Editing a minibinder against a DUF2513 domain-containing protein

Target sequence: MSINKTLVMQILTVLSEQTPKRVSVERLGLCDQQTLAKHLMYMAHEDLIDNDADEVVGLDTSGEISHFESCGITSLGISYIGRDDGIHKELHAVNISLDVNELRQLLLDNVAANAEPDQKQKLTNAIASLSRETLVEVCKELIVKGLTAGTVLTWLRNFIP

Starting binder: SAPMSESEYRLNGFLIRTLQRVVELIDDDSPSVRELRRSARRLLEAYDARDFVEMRRLQKRVERQIERVAAERAQ

This is the structural model for those sequences.
Amino acid sequence: MSINKTLVMQILTVLSEQTPKRVSVERLGLCDQQTLAKHLMYMAHEDLIDNDADEVVGLDTSGEISHFESCGITSLGISYIGRDDGIHKELHAVNISLDVNELRQLLLDNVAANAEPDQKQKLTNAIASLSRETLVEVCKELIVKGLTAGTVLTWLRNFIP
Amino acid sequence: SAPMSESEYRLNGFLIRTLQRVVELIDDDSPSVRELRRSARRLLEAYDARDFVEMRRLQKRVERQIERVAAERAQ
């Protein structure tokens, strides 16, 4: 599975808002444990979060994920989220009033109408589990990059592993 | 060319209305922002009229205009 930049941005945004308090990212319920482990190790390796890459994910003796460290943001992580596509602040300001349940249903309707039968349930489950913050980022990507007809499923597929 | 499915049409409506709200919140009245606001309004009008050729043209224009505004704000 590749790194989901939207998830990285979502995690960093939460850490930035809570700084200097460290955050248990697992308790935010953003994604499954395997996805979270891959992303936190990546972010630690890139010095976006104040954790060691070999410690941020704890493994038991069988190699299964046992725990996650709480995370803090670095100055590089703050710089990373400060990079903007010109309307990011305004999209974030709209976030409070954005009807994420309506967006979720519209995405589900698109999957139901247009997705291949063998991917339909996987995409449905993924969309149903997206956090509010992830849906805001999906909205931003679709406004900027995915407004062309016929590309929505391609964007969703790349956006949701 | 191909007609937009009803599910795609409704999703585009949500996104275009959200774009309208976003561009109205920009606290800057530069020529680039004025052009973006104008294009966003025209996009909503084309959407309401189900003029999908014009929608696609305006969507590409809006994308470029967002990039221009972003470059200017990065200064």

All structures and outcomes here were predicted by computation, and none was measured in an experiment.

1. The first candidate combined p.Leu19Phe, p.Ile26Arg, p.Ile66Leu and p.Ala70Val. Binder Leu19 had packed on target Ile143, both isoleucines on target Ile87, and Ile26 also on target Glu90, while Ala70 barely reached the target. The variant was predicted to perform far worse than the starting design. No reliable pose emerged, perhaps because added bulk and charge disrupted the greasy contacts.

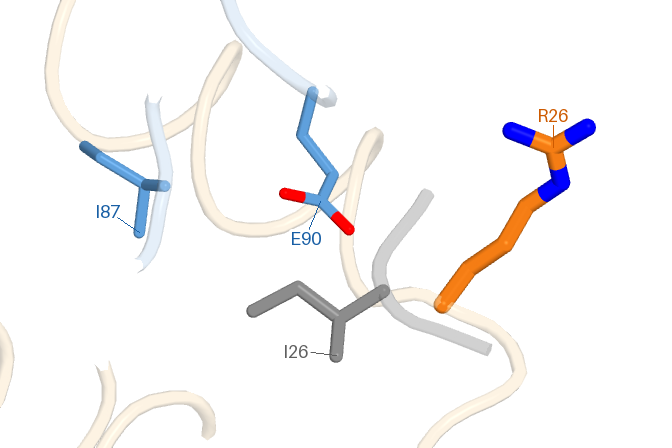
The p.Ile26Arg edit is overlaid on the earlier pose beside target Ile87 and Glu90, with the old side chain gray, the new one orange and target residues blue. Only one of the repeated predictions is pictured each time, with dashes for its possible hydrogen bonds; the description keeps to bonds found in a majority of the models.

2. Next came p.Ser5Arg, p.Arg10Tyr, p.Leu11Phe and p.Arg73Lys. Ser5 had grazed the target, Leu11 had packed on target Leu106, Leu107 and Val152, and the arginines had formed salt bridges to target Asp109 and Glu90, respectively. Under these edits, predicted affinity dropped sharply. The binder had no convincing placement; a ring may have been too large for Leu11's site.

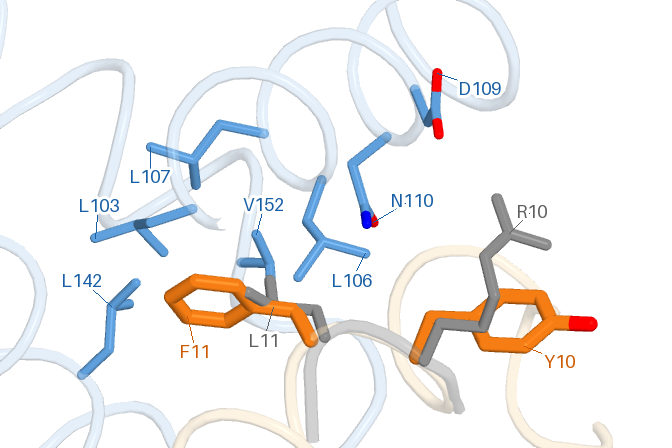
The p.Leu11Phe and p.Arg10Tyr edits are overlaid on the earlier pose near target Leu106, Leu107 and Asp109.

3. This candidate paired p.Arg10Phe with p.Leu15Phe, replacing the partner of target Asp109 and a leucine resting on target Leu142, Ile143 and Leu147. Much of the predicted affinity was lost. The pose was unresolved, with crowding at position 15 and the missing charge both plausible causes.

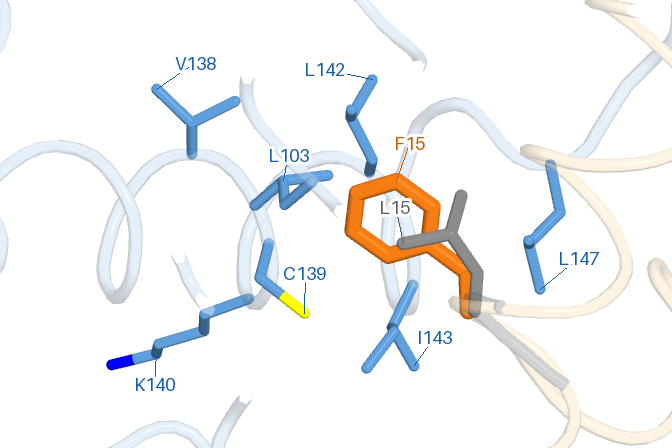
The p.Leu15Phe edit is overlaid on the earlier pose among target Leu142, Ile143 and Leu147.

4. The edits were p.Phe14Asn, p.Leu15Met, p.Ile26Leu and p.Arg56Gln. Phe14 had covered target Leu98, Glu102, Leu103 and Leu106; Leu15 and Ile26 had packed as above, and Arg56 was peripheral. The modelled interaction was severely undermined. No dependable complex formed, possibly because small, polar asparagine could not cover that leucine patch.

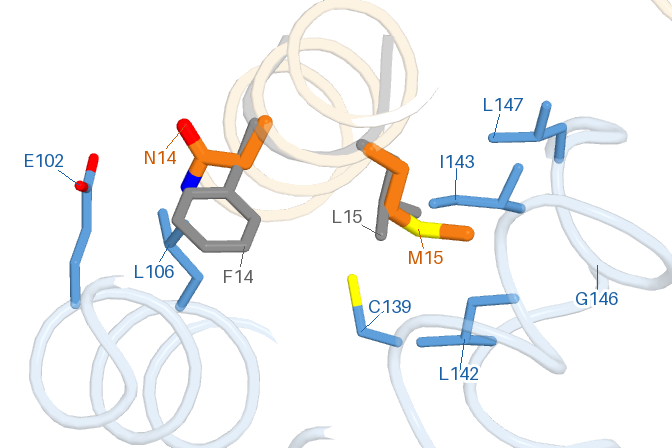
The p.Leu15Met and p.Phe14Asn edits are overlaid on the earlier pose near target Glu102, Leu106 and Ile143.

5. Here p.Arg10Met replaced the salt-bridging arginine, and p.Ala70Asn an alanine skimming target Asp84 and Gly86. The variant performed far worse in prediction, with no trustworthy pose. All three candidates lacking Arg10 had fared badly, suggesting its charge helped, although it was never changed alone.

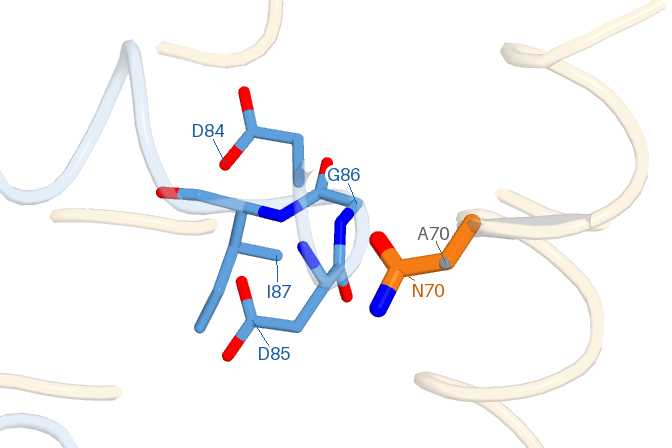
The p.Ala70Asn edit is overlaid on the earlier pose beside target Asp84, Gly86 and Ile87.

6. This candidate carried p.Phe14Tyr, p.Arg21Leu, p.Ile66Ala and p.Ala70Ile. Phe14 had covered the leucine patch, Arg21 had touched target Val94 and hydrogen-bonded to target Ser97, and Ile66 had met target Ile87, near Ala70. Predicted affinity moved downward. Tyr14 hydrogen-bonded to target Asp99's backbone, and Leu21 and Ile70 reached target Ile96 and Ile87. Losing Arg21's bond and Ile66's packing may have outweighed those gains.

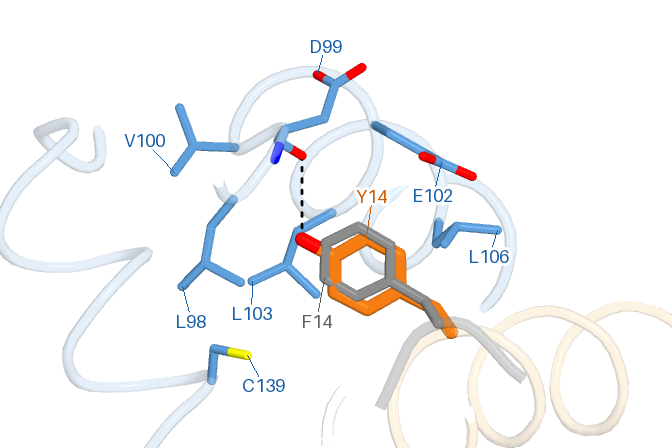
The p.Phe14Tyr edit is shown with target Asp99, Glu102, Leu103 and Leu106.

7. Next were p.Leu11Tyr, p.Leu19Phe, p.Gln59Arg and p.Arg73Gln. The leucines had filled hydrophobic sites, Gln59 had hydrogen-bonded to target Leu147's backbone, and Arg73 had paired with target Glu90. A large share of predicted affinity was lost, along with any credible pose. As before, rings at positions 11 or 19 may have prevented the first helix from seating.

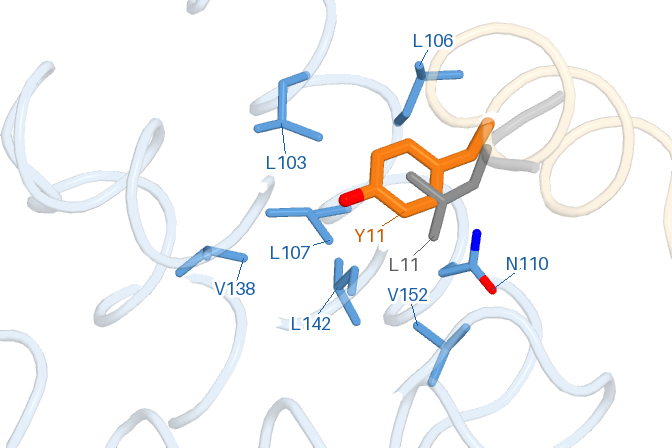
The p.Leu11Tyr edit is overlaid on the earlier pose near target Leu106, Leu107 and Val152.

8. This candidate joined p.Val22Ile and p.Glu63Gln. Val22 had contacted target Ile87, Glu90, Leu91 and Val94, while Glu63 only brushed target Val144 and Lys145. The modelled interaction was reinforced, and this became the working design. Ile22 settled on target Ile87 and Leu91, and Gln63 packed on the pair Glu63 had brushed. A slightly larger hydrophobe and a neutral amide may both have fitted more snugly.

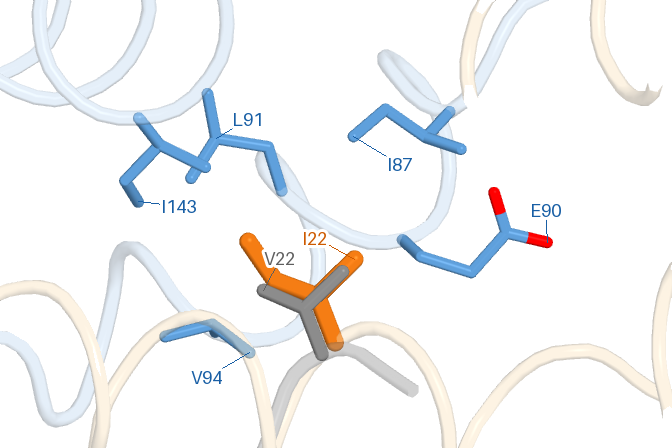
The p.Val22Ile edit is shown among target Ile87, Glu90, Leu91 and Val94.

9. The edits p.Leu25Ala and p.Ile26Met changed two residues lying against target Glu90. The variant was predicted to perform on par with the working design and was not kept. Met26 retained the contact and Ala25 gave it up, suggesting that Leu25 contributed little.

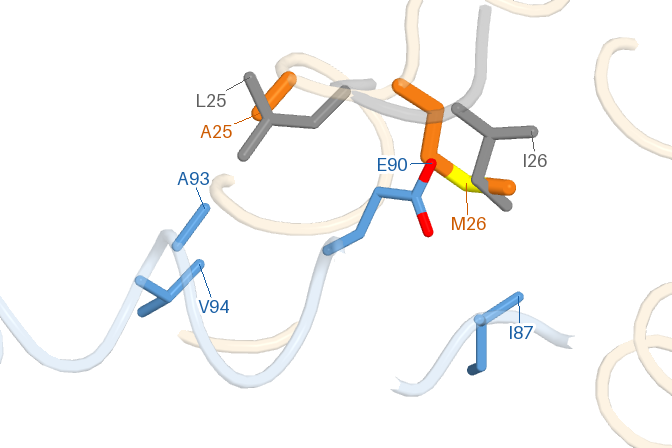
The p.Leu25Ala and p.Ile26Met edits are shown beside target Glu90 and Val94.

10. Then came p.Glu8Lys and p.Arg21Phe. Glu8 had rested on target Ala149, and Arg21 on target Val94 and Ser97. Predicted affinity fell steeply. The pose shifted: Lys8 still met target Ala149, but Phe21 moved to target Ala93 and Ile22 left target Ile87. The ring's inability to hydrogen-bond may have loosened this end.

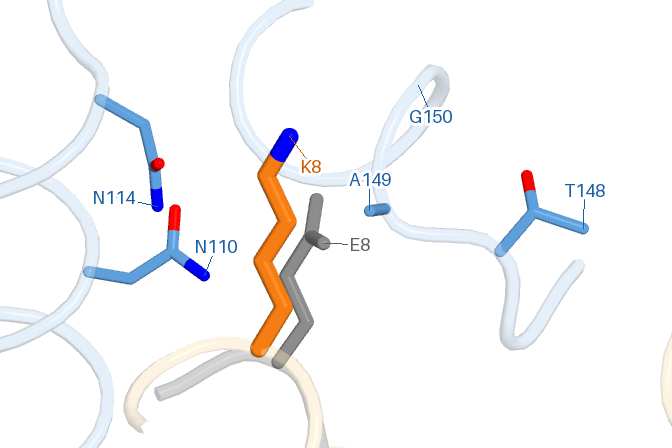
The p.Glu8Lys edit is shown near target Thr148, Ala149 and Gly150.

11. This candidate combined p.Asn12Lys, at a residue packing on target Leu147, with p.Arg21Met, at the hydrogen-bond partner of target Ser97. Predicted affinity was lost to a large degree, and the placement became uncertain. Methionine could not supply arginine's bond, and a charge beside leucine may also have hurt.

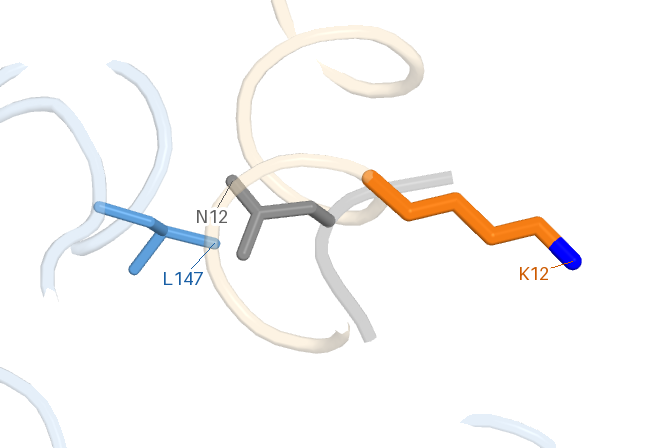
The p.Asn12Lys edit is overlaid on the earlier pose beside target Leu147.

12. The edits were p.Phe14Leu, p.Ile22Ala, p.Leu25Ile and p.Ala74Gly. Phe14 had covered the leucine patch, Ile22 target Ile87 and Leu91, and Leu25 target Glu90; Ala74 had no lasting contact. The computed interaction was undermined. Leu14 kept the ring's partners and Ile25 met target Ala93, but Ala22 scarcely reached the target and Arg21 lost its contacts. Shrinking position 22 was a likely contributor.

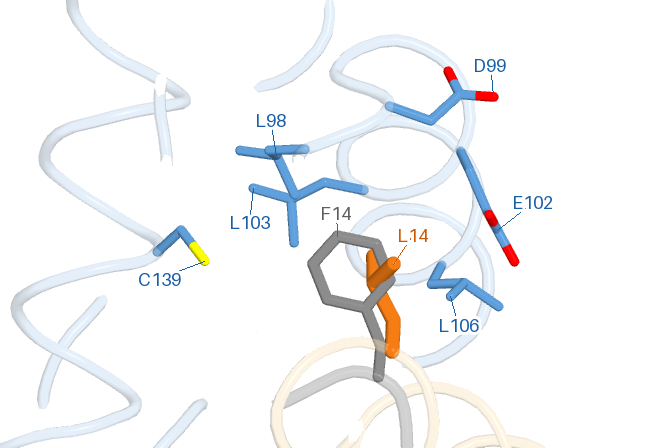
The p.Phe14Leu edit is shown with target Leu98, Glu102, Leu103 and Leu106.

13. This candidate brought together p.Phe14Tyr, p.Leu25Ala, p.Ile26Met and p.Gln59Gly. The old residues had touched the target's leucine patch (Phe14), Glu90 (Leu25 and Ile26) and Leu147 (Gln59). The variant was predicted to outperform the working design and replaced it. Tyr14 again bonded to target Asp99's backbone, and Arg21 gained a bond to target Ser97's backbone. Since the edits at 25 and 26 had been neutral together, Tyr14 or Gly59 probably mattered more, though tyrosine had not rescued candidate 6.

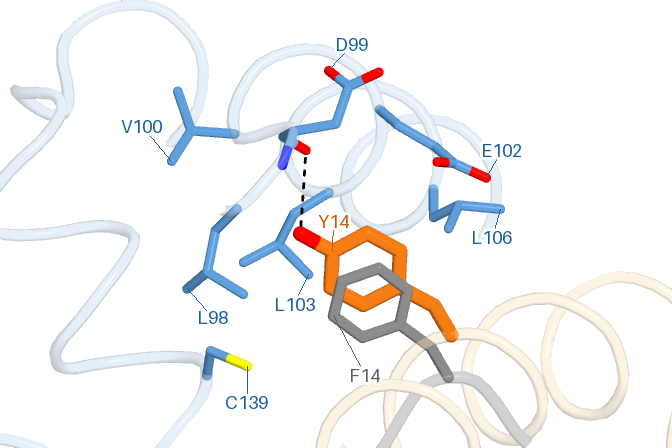
The p.Phe14Tyr edit is shown beside target Leu98, Asp99, Leu103 and Leu106.

14. Next came p.Ser7Ala, p.Arg42Gln, p.Arg56His and p.Arg73Leu. Ser7 had hydrogen-bonded to target Asn114 and Arg73 had paired with target Glu90, while the other arginines made little or no contact. Predicted affinity moved downward. Ala7 packed on target Asp109 and Asn110, and His56 on target Thr148. Leu73 still touched Glu90 but could not form the salt bridge, a plausible cost.

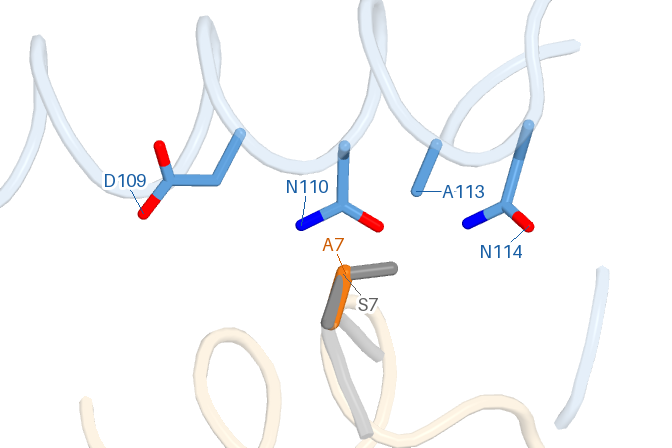
The p.Ser7Ala edit is shown with target Asp109, Asn110 and Asn114.

15. Here p.Pro3Tyr, at a loop residue without steady target contact, accompanied p.Ser7Ala, at the partner of target Asn114. Predicted affinity was neither appreciably gained nor lost, and the working design stayed. Tyr3 found no partner, while Ala7's packing and backbone bond to target Asn110 may have offset the missing hydroxyl.

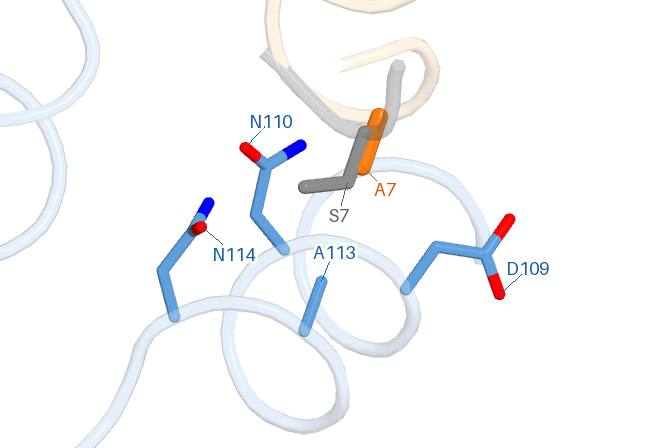
The p.Ser7Ala edit is shown near target Asn110, Ala113 and Asn114.

16. This candidate carried p.Asn12His, p.Tyr14Val, p.Gly59His and p.Ile66Ser. Asn12 had bonded to target Thr148's backbone, which Gly59 lay near; Tyr14 had covered the leucine patch and Ile66 target Ile87. The modelled interaction was badly undermined, leaving no reliable pose. Smaller residues at 14 and 66 probably stripped packing from both helices.

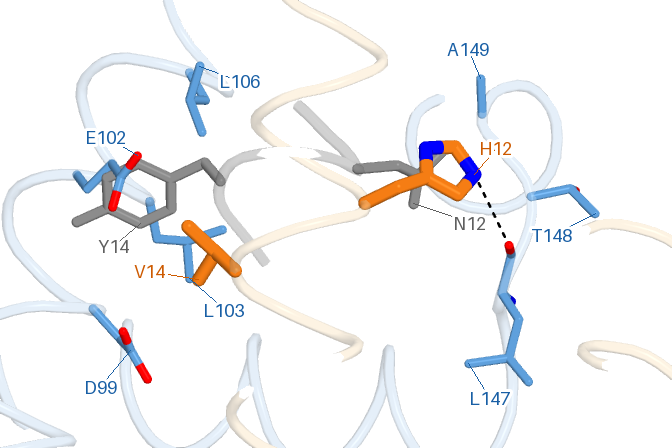
The p.Tyr14Val and p.Asn12His edits are shown near target Asp99, Leu106 and Thr148.

17. The edits were p.Ser7Ala, again at the partner of target Asn114, and p.Ala40Thr, away from the interface on the second helix. The variant performed about as well as the working design in prediction and was not kept. Ala7 behaved as before and binder Ser5 took up a bond to Asn114, so Ser7's hydroxyl seemed dispensable.

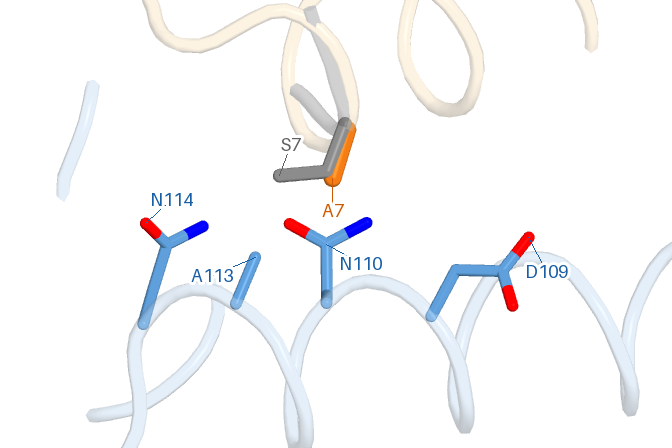
The p.Ser7Ala edit is shown beside target Asp109, Asn110, Ala113 and Asn114.

18. This candidate paired p.Pro3Tyr, in the noncontacting loop, with p.Gln63Met. Gln63 had hydrogen-bonded to the backbone of target Val144 and Lys145. Predicted affinity moved upward, and both edits were kept. Met63 packed on target Ile87, Ile143 and Thr148, and binder Ile16 reached target Leu147. Since Tyr3 still touched nothing steadily, methionine's flexible, greasy chain was the likelier cause. Arg10's salt bridge disappeared, so it was apparently not essential here.

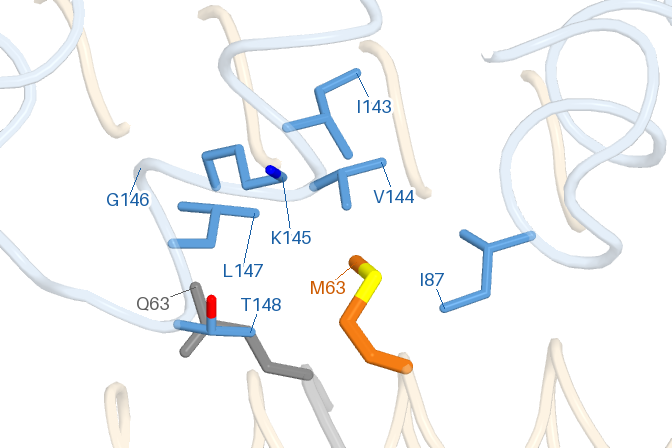
The p.Gln63Met edit is shown among target Ile87, Ile143, Val144 and Thr148.

Candidate 18 was the best overall, predicted to bind far better than the starting design, with a confidently modelled interface. It carried p.Pro3Tyr, p.Phe14Tyr, p.Val22Ile, p.Leu25Ala, p.Ile26Met, p.Gln59Gly and p.Glu63Met.

Final binder: SAYMSESEYRLNGYLIRTLQRIVEAMDDDSPSVRELRRSARRLLEAYDARDFVEMRRLGKRVMRQIERVAAERAQ

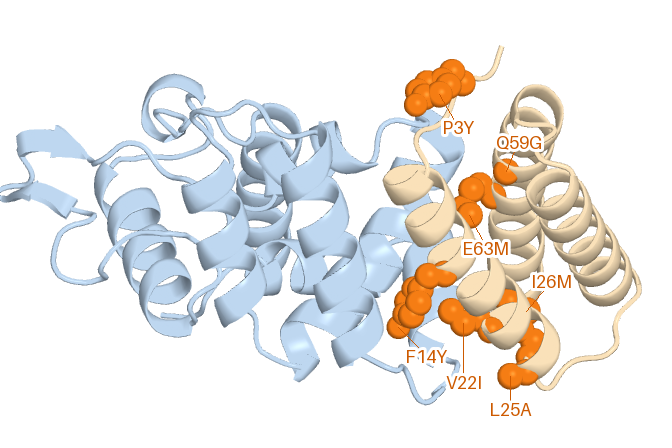
The final complex is shown with the target pale blue, the binder pale orange and side chains differing from the start as orange spheres.

The predictions favored a largely aliphatic face on the binder's first helix: leucines at 11, 15 and 19 against target Leu106, Leu107, Leu142 and Ile143, and isoleucine at 22 against target Leu91, Val94 and Ile96. Position 14 suited a large side chain, with tyrosine covering target Leu103 and Leu106 while bonding to Asp99's backbone. On the third helix, they favored Met63 and Ile66 around target Ile87, and at the edges, Arg21 for target Ser97 and Arg73 for target Glu90.

They disfavored candidates with rings at 11, 15 or 19, small residues at 14, 22 or 66, or replacements for the arginines at 10, 21 or 73. Because edits always came in groups, these are trends, not isolated effects.